Designing a nanobody against a putative zinc hydrolase from Termititenax

The chemical problem at this site is how to cover nonpolar side chains and exposed backbone while accommodating the charged residues around them. The target is a putative Zn-dependent hydrolase of the beta-lactamase fold, possibly just one domain, and the site spans helices, loops and neighboring strands. Every structure and outcome here is computed, and none has been measured.

Target sequence: MLEIRYFGHSCFWVRSADGLRVLTDPYSDVLGYVLPRTEADIVLISHNHAMHNCLEAVGGCPAVIQSDGYRELNWVKIRGIPSYHDKERGTRHGGNTIFCWDMQAVRFCHLGDLGCLPDVDLLAQIGPVDVLFFPIGGGRTLTPAEAVELLRLIPYKYAVPMHYRTKYNPRPQFGLAEFMERQKDIIIPCPQNVLSLRRQDCKGAPKVVALTYLPVEGEK

Starting nanobody: QVQLQESGGGLVQAGGSLRLSCAASGRTDSIYIVGWFRQAPGKEREFVAAILWNSDYTKYVDSVKGRFTISRDNSKNTVYLEMNSLKPEDTAVYYCGAMSINRDPYSSLDNMNYWGQGTQVTVSS

This is the structural model for those sequences.
Amino acid sequence: MLEIRYFGHSCFWVRSADGLRVLTDPYSDVLGYVLPRTEADIVLISHNHAMHNCLEAVGGCPAVIQSDGYRELNWVKIRGIPSYHDKERGTRHGGNTIFCWDMQAVRFCHLGDLGCLPDVDLLAQIGPVDVLFFPIGGGRTLTPAEAVELLRLIPYKYAVPMHYRTKYNPRPQFGLAEFMERQKDIIIPCPQNVLSLRRQDCKGAPKVVALTYLPVEGEK
Amino acid sequence: QVQLQESGGGLVQAGGSLRLSCAASGRTDSIYIVGWFRQAPGKEREFVAAILWNSDYTKYVDSVKGRFTISRDNSKNTVYLEMNSLKPEDTAVYYCGAMSINRDPYSSLDNMNYWGQGTQVTVSS
């Protein structure tokens, strides 16, 4: 069974049944979240920013990928697709890398800080996915309204919002509540920061699953 | 699987218009993106336009913007390319391609799953 854990902001940890571990966008202490010490075999960094690229808490001697292009590492096929994290195709705020990879025949896509809806060329490069991590916080990323439209453009089985306003990161313009006003039938799992699935769970109707940060040590 | 059949090609004078049709049959519920491509003699196949199967979201190559329009009629499982203000440089075999929701994990508009046989468009001066 694949295990997907949300560590806050844009940071997800994905472990396969045979123990392979992928970590996305680990952040520094500039955010109010506490990034648990964890081990990873592969770290994916969508862009070079302190809220997405801090390796201090990450063990296990990971391979770190922060550029576009096709890779095959530890039997994982990984594609970095260039994009932008602003409304002006990177003219104001630089580039963003979308990562697509497979684990246990489950297709993952992490959009990073995507700033505008993909055009058809970018949609073709992303393609259909099983698990989609997508920003909803607005500002330099997709807004809740744009995120709902994105879900009409990309075929998915599980879509997981990220990069939204919380008490631990008040910077985003919108929080999860603003997205939930527009998107019906959102699943909140128990525990709230974990989604467990198998390839056979990637069949049937698409689902939106809101993973939320579970504080570490002494948090509420 | 999916079968694609193009029609509507022919000979037309410069400045004229043609409408190409791409009729899809078979497992059309598996189609994600449909595109038009063209190949002139001695050249590689090039992208012309694309549309999502289930929305009006489109893309065009710069050389055809304002002259060509891609559209769809899902009741007929058909995608159209309306070509106006045709130029001799538009002379090519035009192919319809479709991307499936059940494709390889690494794809682009240059890597469609299904192709039609092509239809000739010839623009005389």

Numbering is sequential along each chain, with no antibody scheme. At the start, the binder's CDR1 and CDR2 gather around the target's Val120, Ala124 and Leu153, while CDR3 reaches toward the target's Lys77, Arg79 and Arg107. Each design is made from the running best and compared with it.

The first design combines R103Y and S107N in CDR3. The binder's Arg103 sits near the target's like-charged Arg107, and its Ser107 hydrogen-bonds with the target's Arg79 and the backbone of Ala124. The pair is predicted to impair binding and is dropped. Tyr103 lies against the target's Arg107, but Asn107 only grazes Ala124, Gln125 and Gly127. The lost hydrogen bonds may outweigh the relief of repulsion, though the two mutations cannot be separated.

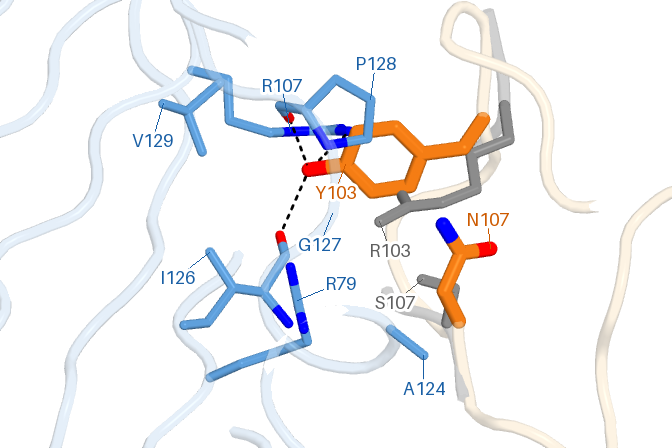
R103Y and S107N near the target's Arg79, Arg107 and Ala124, with old side chains gray, new ones orange and target residues blue. Only one of the repeated predictions is pictured each time, with dashes for its possible hydrogen bonds; the description keeps to bonds found in a majority of the models.

Y32R changes a CDR1 tyrosine that rests on the target's Gly127, Pro128 and Pro155 and hydrogen-bonds to the Leu153 backbone. Predicted binding worsens sharply, so Tyr32 stays. No reliable binding arrangement emerges for the mutant. A flat ring suits glycine and proline surfaces, and a flexible, charged chain presumably cannot reproduce that fit.

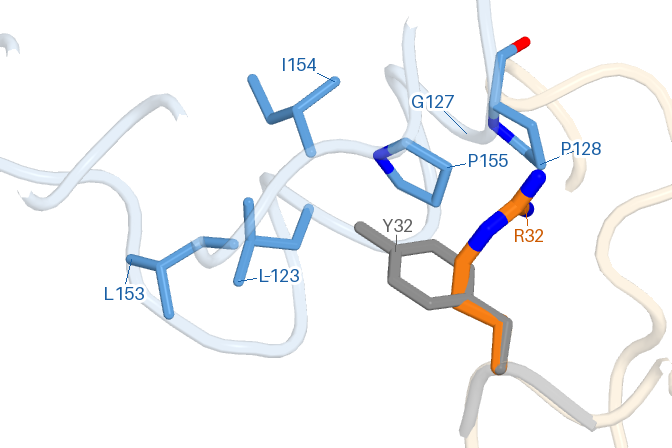
Y32R superimposed near the target's Gly127, Pro128, Leu153 and Pro155.

P105F replaces a CDR3 proline that touches only the target's Arg107. In this binder, the mutation boosts predicted binding and joins the running best. Phe105 spreads across the target's Tyr70, Lys77, Ile78, Arg79, Cys100, Asp102 and Arg107, and its backbone hydrogen-bonds to Arg79. The ring likely fills a patch that proline leaves open, where the long stems of lysine and arginine provide nonpolar surface.

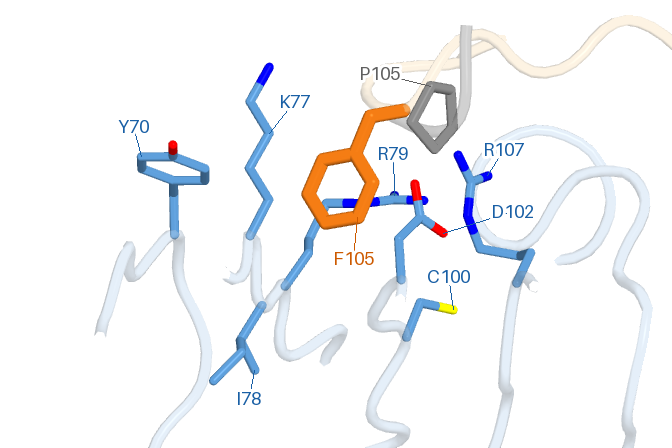
P105F with the target's Tyr70, Lys77, Ile78, Arg79, Cys100, Asp102 and Arg107.

Next door, Y106R removes a ring that now leans on the target's Tyr70 and Arg79. The predicted effect is favorable, and it is carried forward. Arg106 keeps only the Tyr70 contact, while the binder's Phe105 also reaches the target's Trp101. Perhaps Phe105 settles better without an aromatic neighbor, but the contacts do not fully explain the gain.

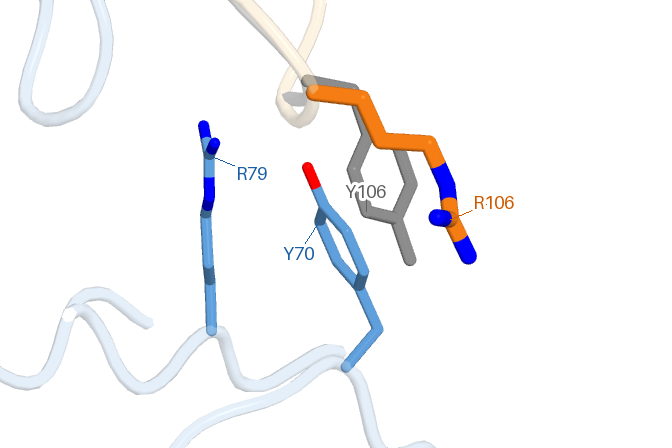
Y106R beside the target's Tyr70 and Arg79.

S108L alters a CDR3 serine that just brushes the target's Ala124 and Gln125. This is expected to weaken binding, and the serine is kept. Leu108 meets the target's Val120 and Ala124, but the nanobody shifts. Its Asn102 gains backbone partners in the target's Gln125 and Ile126, while its Tyr57, Ile101 and Phe105 lose the target's Val120, Pro128 and Tyr70, respectively. The extra bulk seems to disturb the existing fit.

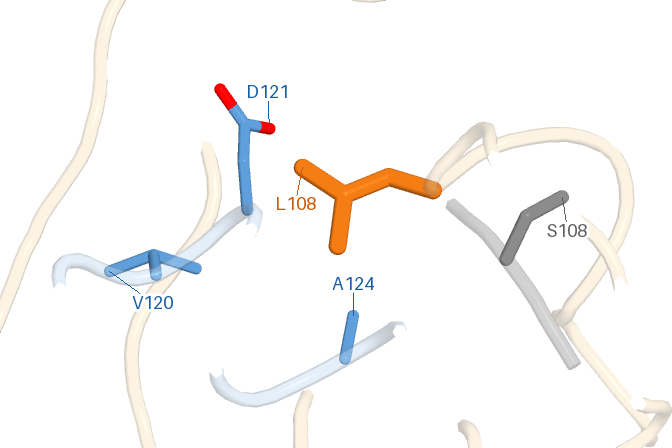
S108L superimposed near the target's Val120, Asp121 and Ala124.

I33W enlarges a CDR1 residue seated on the target's Val120 and Ala124. Binding is predicted to fall steeply, and the mutation is discarded. The nanobody docks differently, with Trp33 against the target's Asn74 and Trp75. The likely reason is that an indole cannot fit where isoleucine meets the helix.

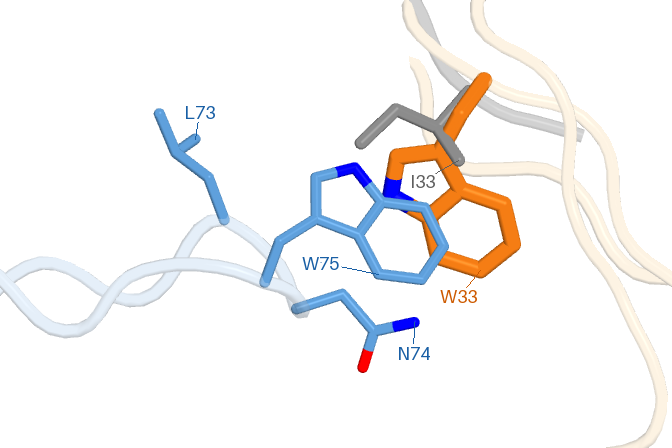
I33W superimposed near the target's Leu73, Asn74 and Trp75.

F105W swaps the ring that covers the target's strands around Ile78 and Arg79. Here the mutation leaves predicted binding about the same, so Phe105 remains. Trp105 covers most of that patch but loses the target's Cys100 and the hydrogen bond to Arg79, while the binder's Ser107 gains one to the target's Gln125 backbone. There appears to be room for either ring, with no reward for the larger.

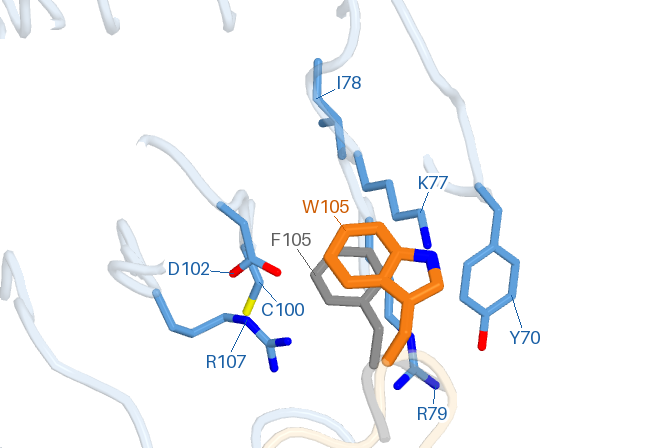
F105W among the target's Tyr70, Lys77, Ile78, Arg79 and Arg107.

Y32I returns to the tyrosine that bonds to the target's Leu153 backbone and now touches Leu123 as well as Gly127, Pro128 and Pro155. The computed effect on binding is strongly unfavorable, and it is not kept. The mutant has no dependable placement on the target. Nonpolar character alone seems insufficient, since isoleucine has neither the flat face nor the hydroxyl.

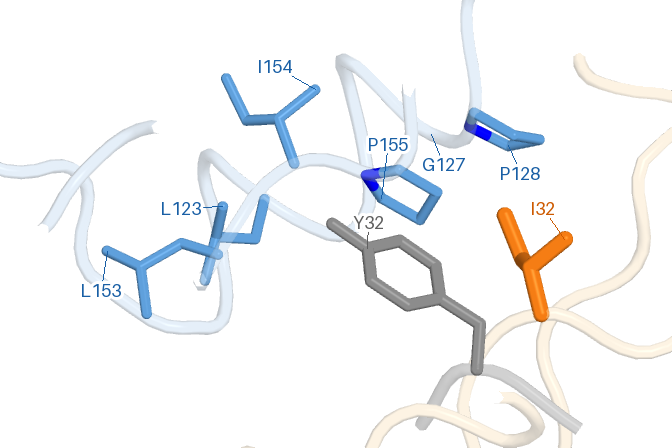
Y32I beside the target's Leu123, Gly127, Pro128, Leu153 and Pro155.

Y32S puts a small polar residue in place of that same tyrosine, between the target's Pro128 and Leu153. It is predicted to impair binding severely and is also set aside. Again the complex cannot be modelled with confidence. Serine has a hydroxyl, but is likely too short to deliver it to the target's backbone or to cover the prolines.

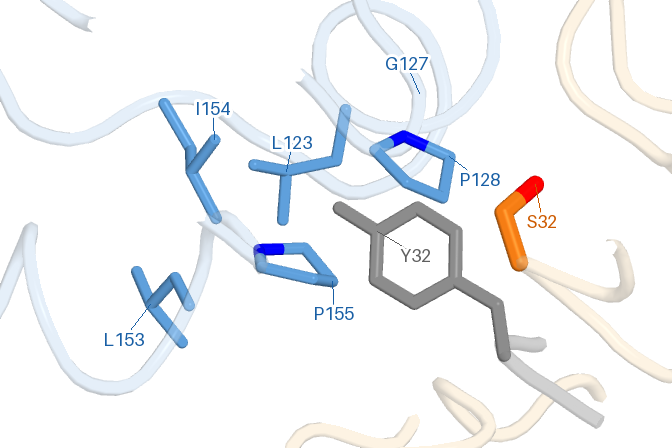
Y32S near the target's Gly127, Pro128, Leu153 and Pro155.

S108E introduces a charge where the binder's serine lightly contacts the target's Ala124 and Gln125. Predicted binding becomes much worse, so Ser108 stays. Glu108 forms a salt bridge with the target's Arg79, which by itself does not explain the loss. Together with the leucine result, this suggests the position needs to stay small, and a partly buried carboxylate may add a desolvation cost.

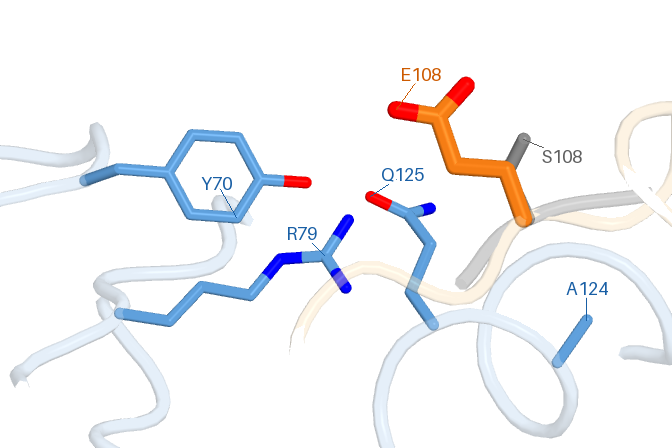
S108E with the target's Tyr70, Arg79, Ala124 and Gln125.

In CDR2, S55V replaces a serine that hardly reaches the target's Leu153. The mutation strengthens predicted binding and enters the running best. Val55 rests against the target's Arg152. Its methyl groups plausibly use the arginine's nonpolar stem, extending the patch that the binder's Leu52 and Tyr57 already make on the target's Leu153.

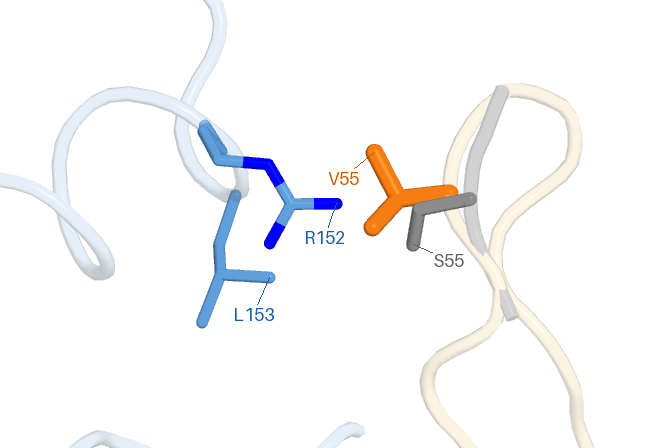
S55V next to the target's Arg152 and Leu153.

N113D changes a CDR3 asparagine with no persistent contact to the target. The predicted effect is essentially neutral, and Asn113 is retained. Asp113 finds no lasting partner either, so the new charge is probably too far from the interface to matter.

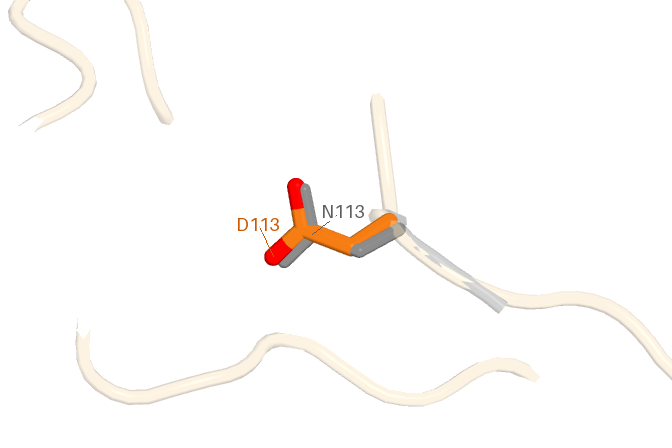
N113D, with no target residue near enough to draw.

M99I and R103P come together in CDR3. The binder's Met99 touches the target's Ala124. Its Arg103 by now makes a backbone hydrogen bond to the target's Arg107 and a salt bridge with Asp130, but lies near the like-charged Arg199. The pair is predicted to improve binding, and both are carried forward.

Ile99 keeps the Ala124 contact, while Pro103 has no regular partner. The binder's Asn102 takes over the backbone bond to the target's Arg107, and its Ile33 and Leu52 gain the target's Leu123 and Val120, respectively. In exchange, its Ile101 leaves the target's Pro128 and its Ser107 loses hydrogen bonds to Arg79 and Ala124. A stiffer loop or reduced repulsion could be responsible, but neither mutation can be credited alone.

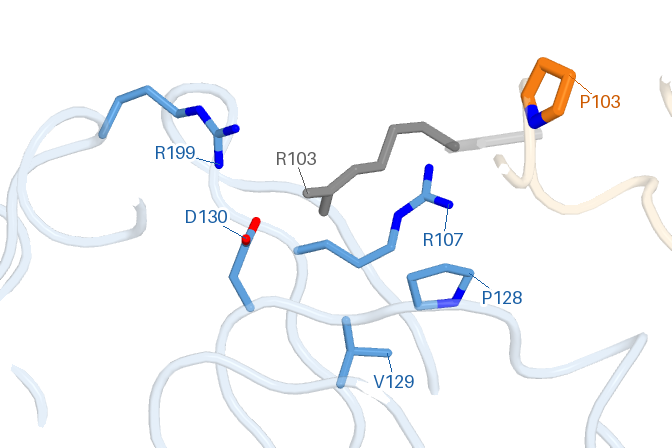
R103P near the target's Arg107, Pro128, Asp130 and Arg199.

L109Y replaces a CDR3 leucine lying on the target's Val120, Asp121 and Ala124. Binding is expected to worsen greatly, and Leu109 stays. Tyr109 keeps those contacts and adds a hydrogen bond to the Asp121 backbone, and a few contacts appear elsewhere. However, the binder's Asn102 loses its bonds to the target's Gln125, Ile126 and Arg107. The larger ring may push the loop out of register.

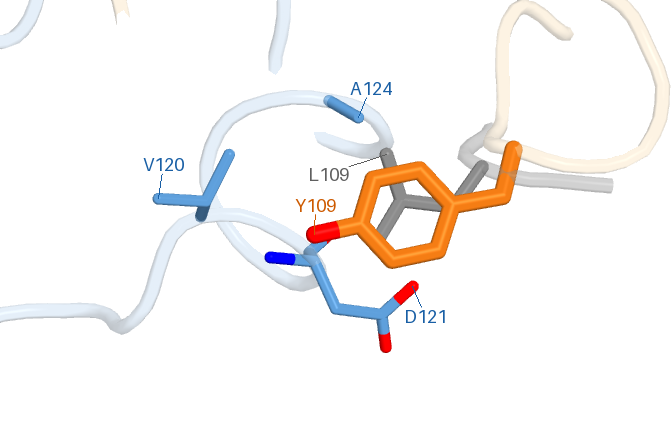
L109Y against the target's Val120, Asp121 and Ala124.

Y32K and N102E change two binder residues: the tyrosine on the target's prolines, and the asparagine bonded to the target's Gln125, Ile126 and Arg107. In this binder, the pair greatly reduces predicted binding and is dropped. Lys32 bonds to the target's Leu123 backbone and touches Pro155, while Glu102 only skims Pro128. The binder's Ile33 and Val55 lose contacts, and its Asp104 loses a salt bridge to the target's Lys77. Losing Tyr32 could suffice, given the earlier substitutions, so the share due to N102E is unknown.

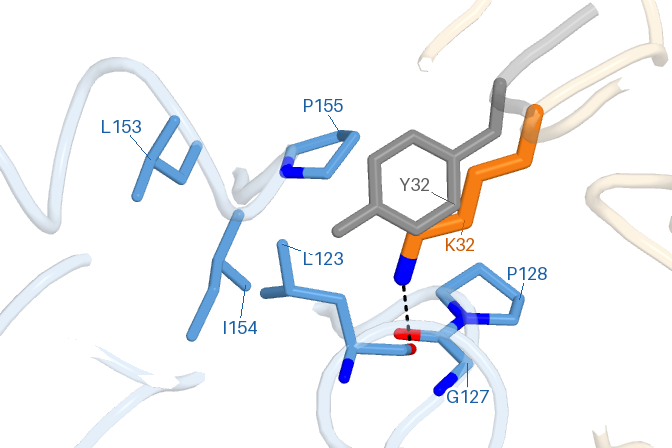
Y32K near the target's Leu123, Pro128, Leu153 and Pro155.

I99W enlarges the binder residue resting on the target's Ala124. The effect on computed binding is very unfavorable, so Ile99 remains. Trp99 makes little contact with Ala124, the binder's Asn102 loses its bonds to the target's Gln125 and Ile126, and the Asp104 salt bridge to the target's Lys77 disappears. Methionine and isoleucine both fit here, whereas an indole likely distorts the base of CDR3.

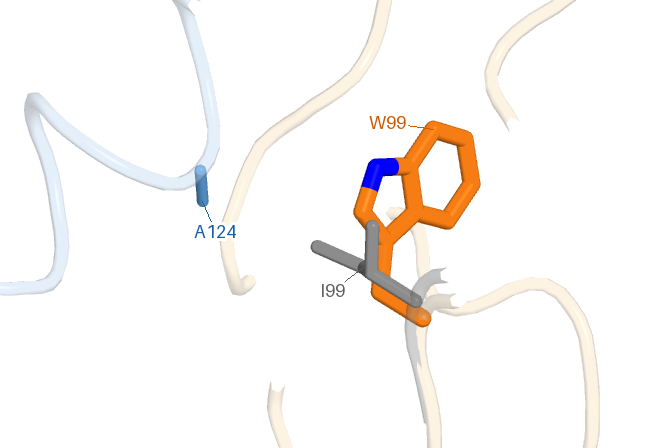
I99W beside the target's Ala124.

K59N shortens a CDR2 lysine that forms a salt bridge with the target's Asp119 and touches Val120 and Asp121. It is expected to impair binding and is not kept. Asn59 contacts Asp119 and Val120 and bonds to the Val120 backbone, but the salt bridge is gone. Despite small packing gains elsewhere, the binder's Asn102 also loses its hydrogen bonds to the target. A neutral amide seems a poor substitute for a positive charge beside these aspartates.

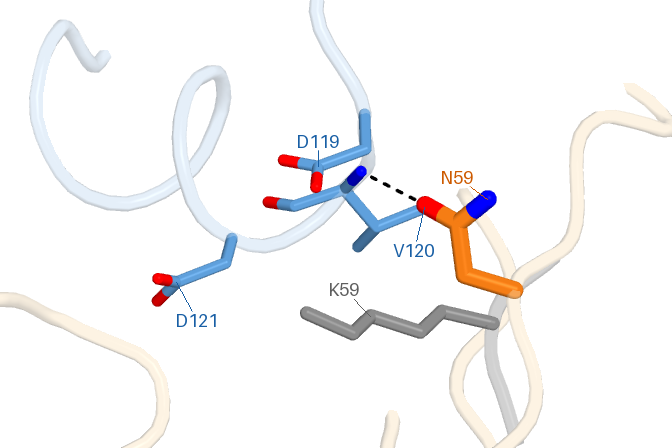
K59N with the target's Asp119, Val120 and Asp121.

The best design overall carries S55V, M99I, R103P, P105F and Y106R. It is predicted to bind far better than the starting nanobody, with a confidently modelled interface.

Final sequence: QVQLQESGGGLVQAGGSLRLSCAASGRTDSIYIVGWFRQAPGKEREFVAAILWNVDYTKYVDSVKGRFTISRDNSKNTVYLEMNSLKPEDTAVYYCGAISINPDFRSSLDNMNYWGQGTQVTVSS

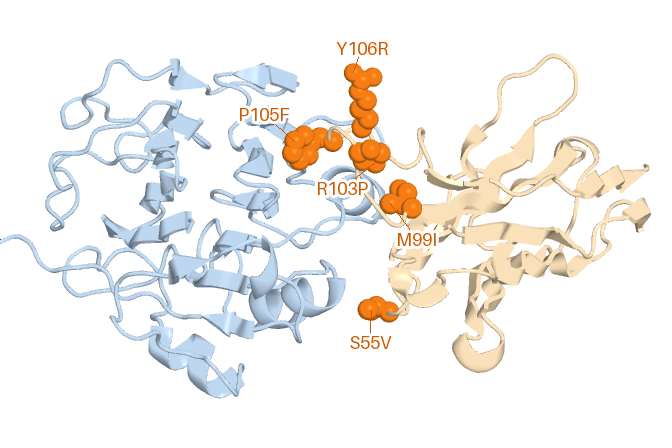
The whole final complex, with the target pale blue, the binder pale orange and side chains that differ from the start as orange spheres.

For this target, the predictions favor tyrosine at binder position 32, covering the target's Gly127, Pro128 and Pro155 and bonding to the Leu153 backbone. They favor an aromatic ring at binder position 105 on the strands around the target's Ile78 and Arg79, where phenylalanine is enough. The target's Val120, Leu123 and Ala124 suit medium-sized aliphatic residues at binder positions 33, 52, 99 and 109, with Tyr57 alongside and Val55 reaching the target's Arg152. Arginine is preferred to tyrosine at binder position 106, for less clear reasons.

The favored polar contacts run from the binder's Lys59 to the target's Asp119, from its Asp104 to the target's Lys77, and from its Asn102 to the target's Gln125, Ile126 and Arg107, although Asp104 and Asn102 are never mutated alone. The predictions argue against replacing Tyr32, removing the charge at 59, enlarging Ser108, or putting large aromatic rings at 33, 99 or 109, even when the new side chain makes an attractive contact of its own.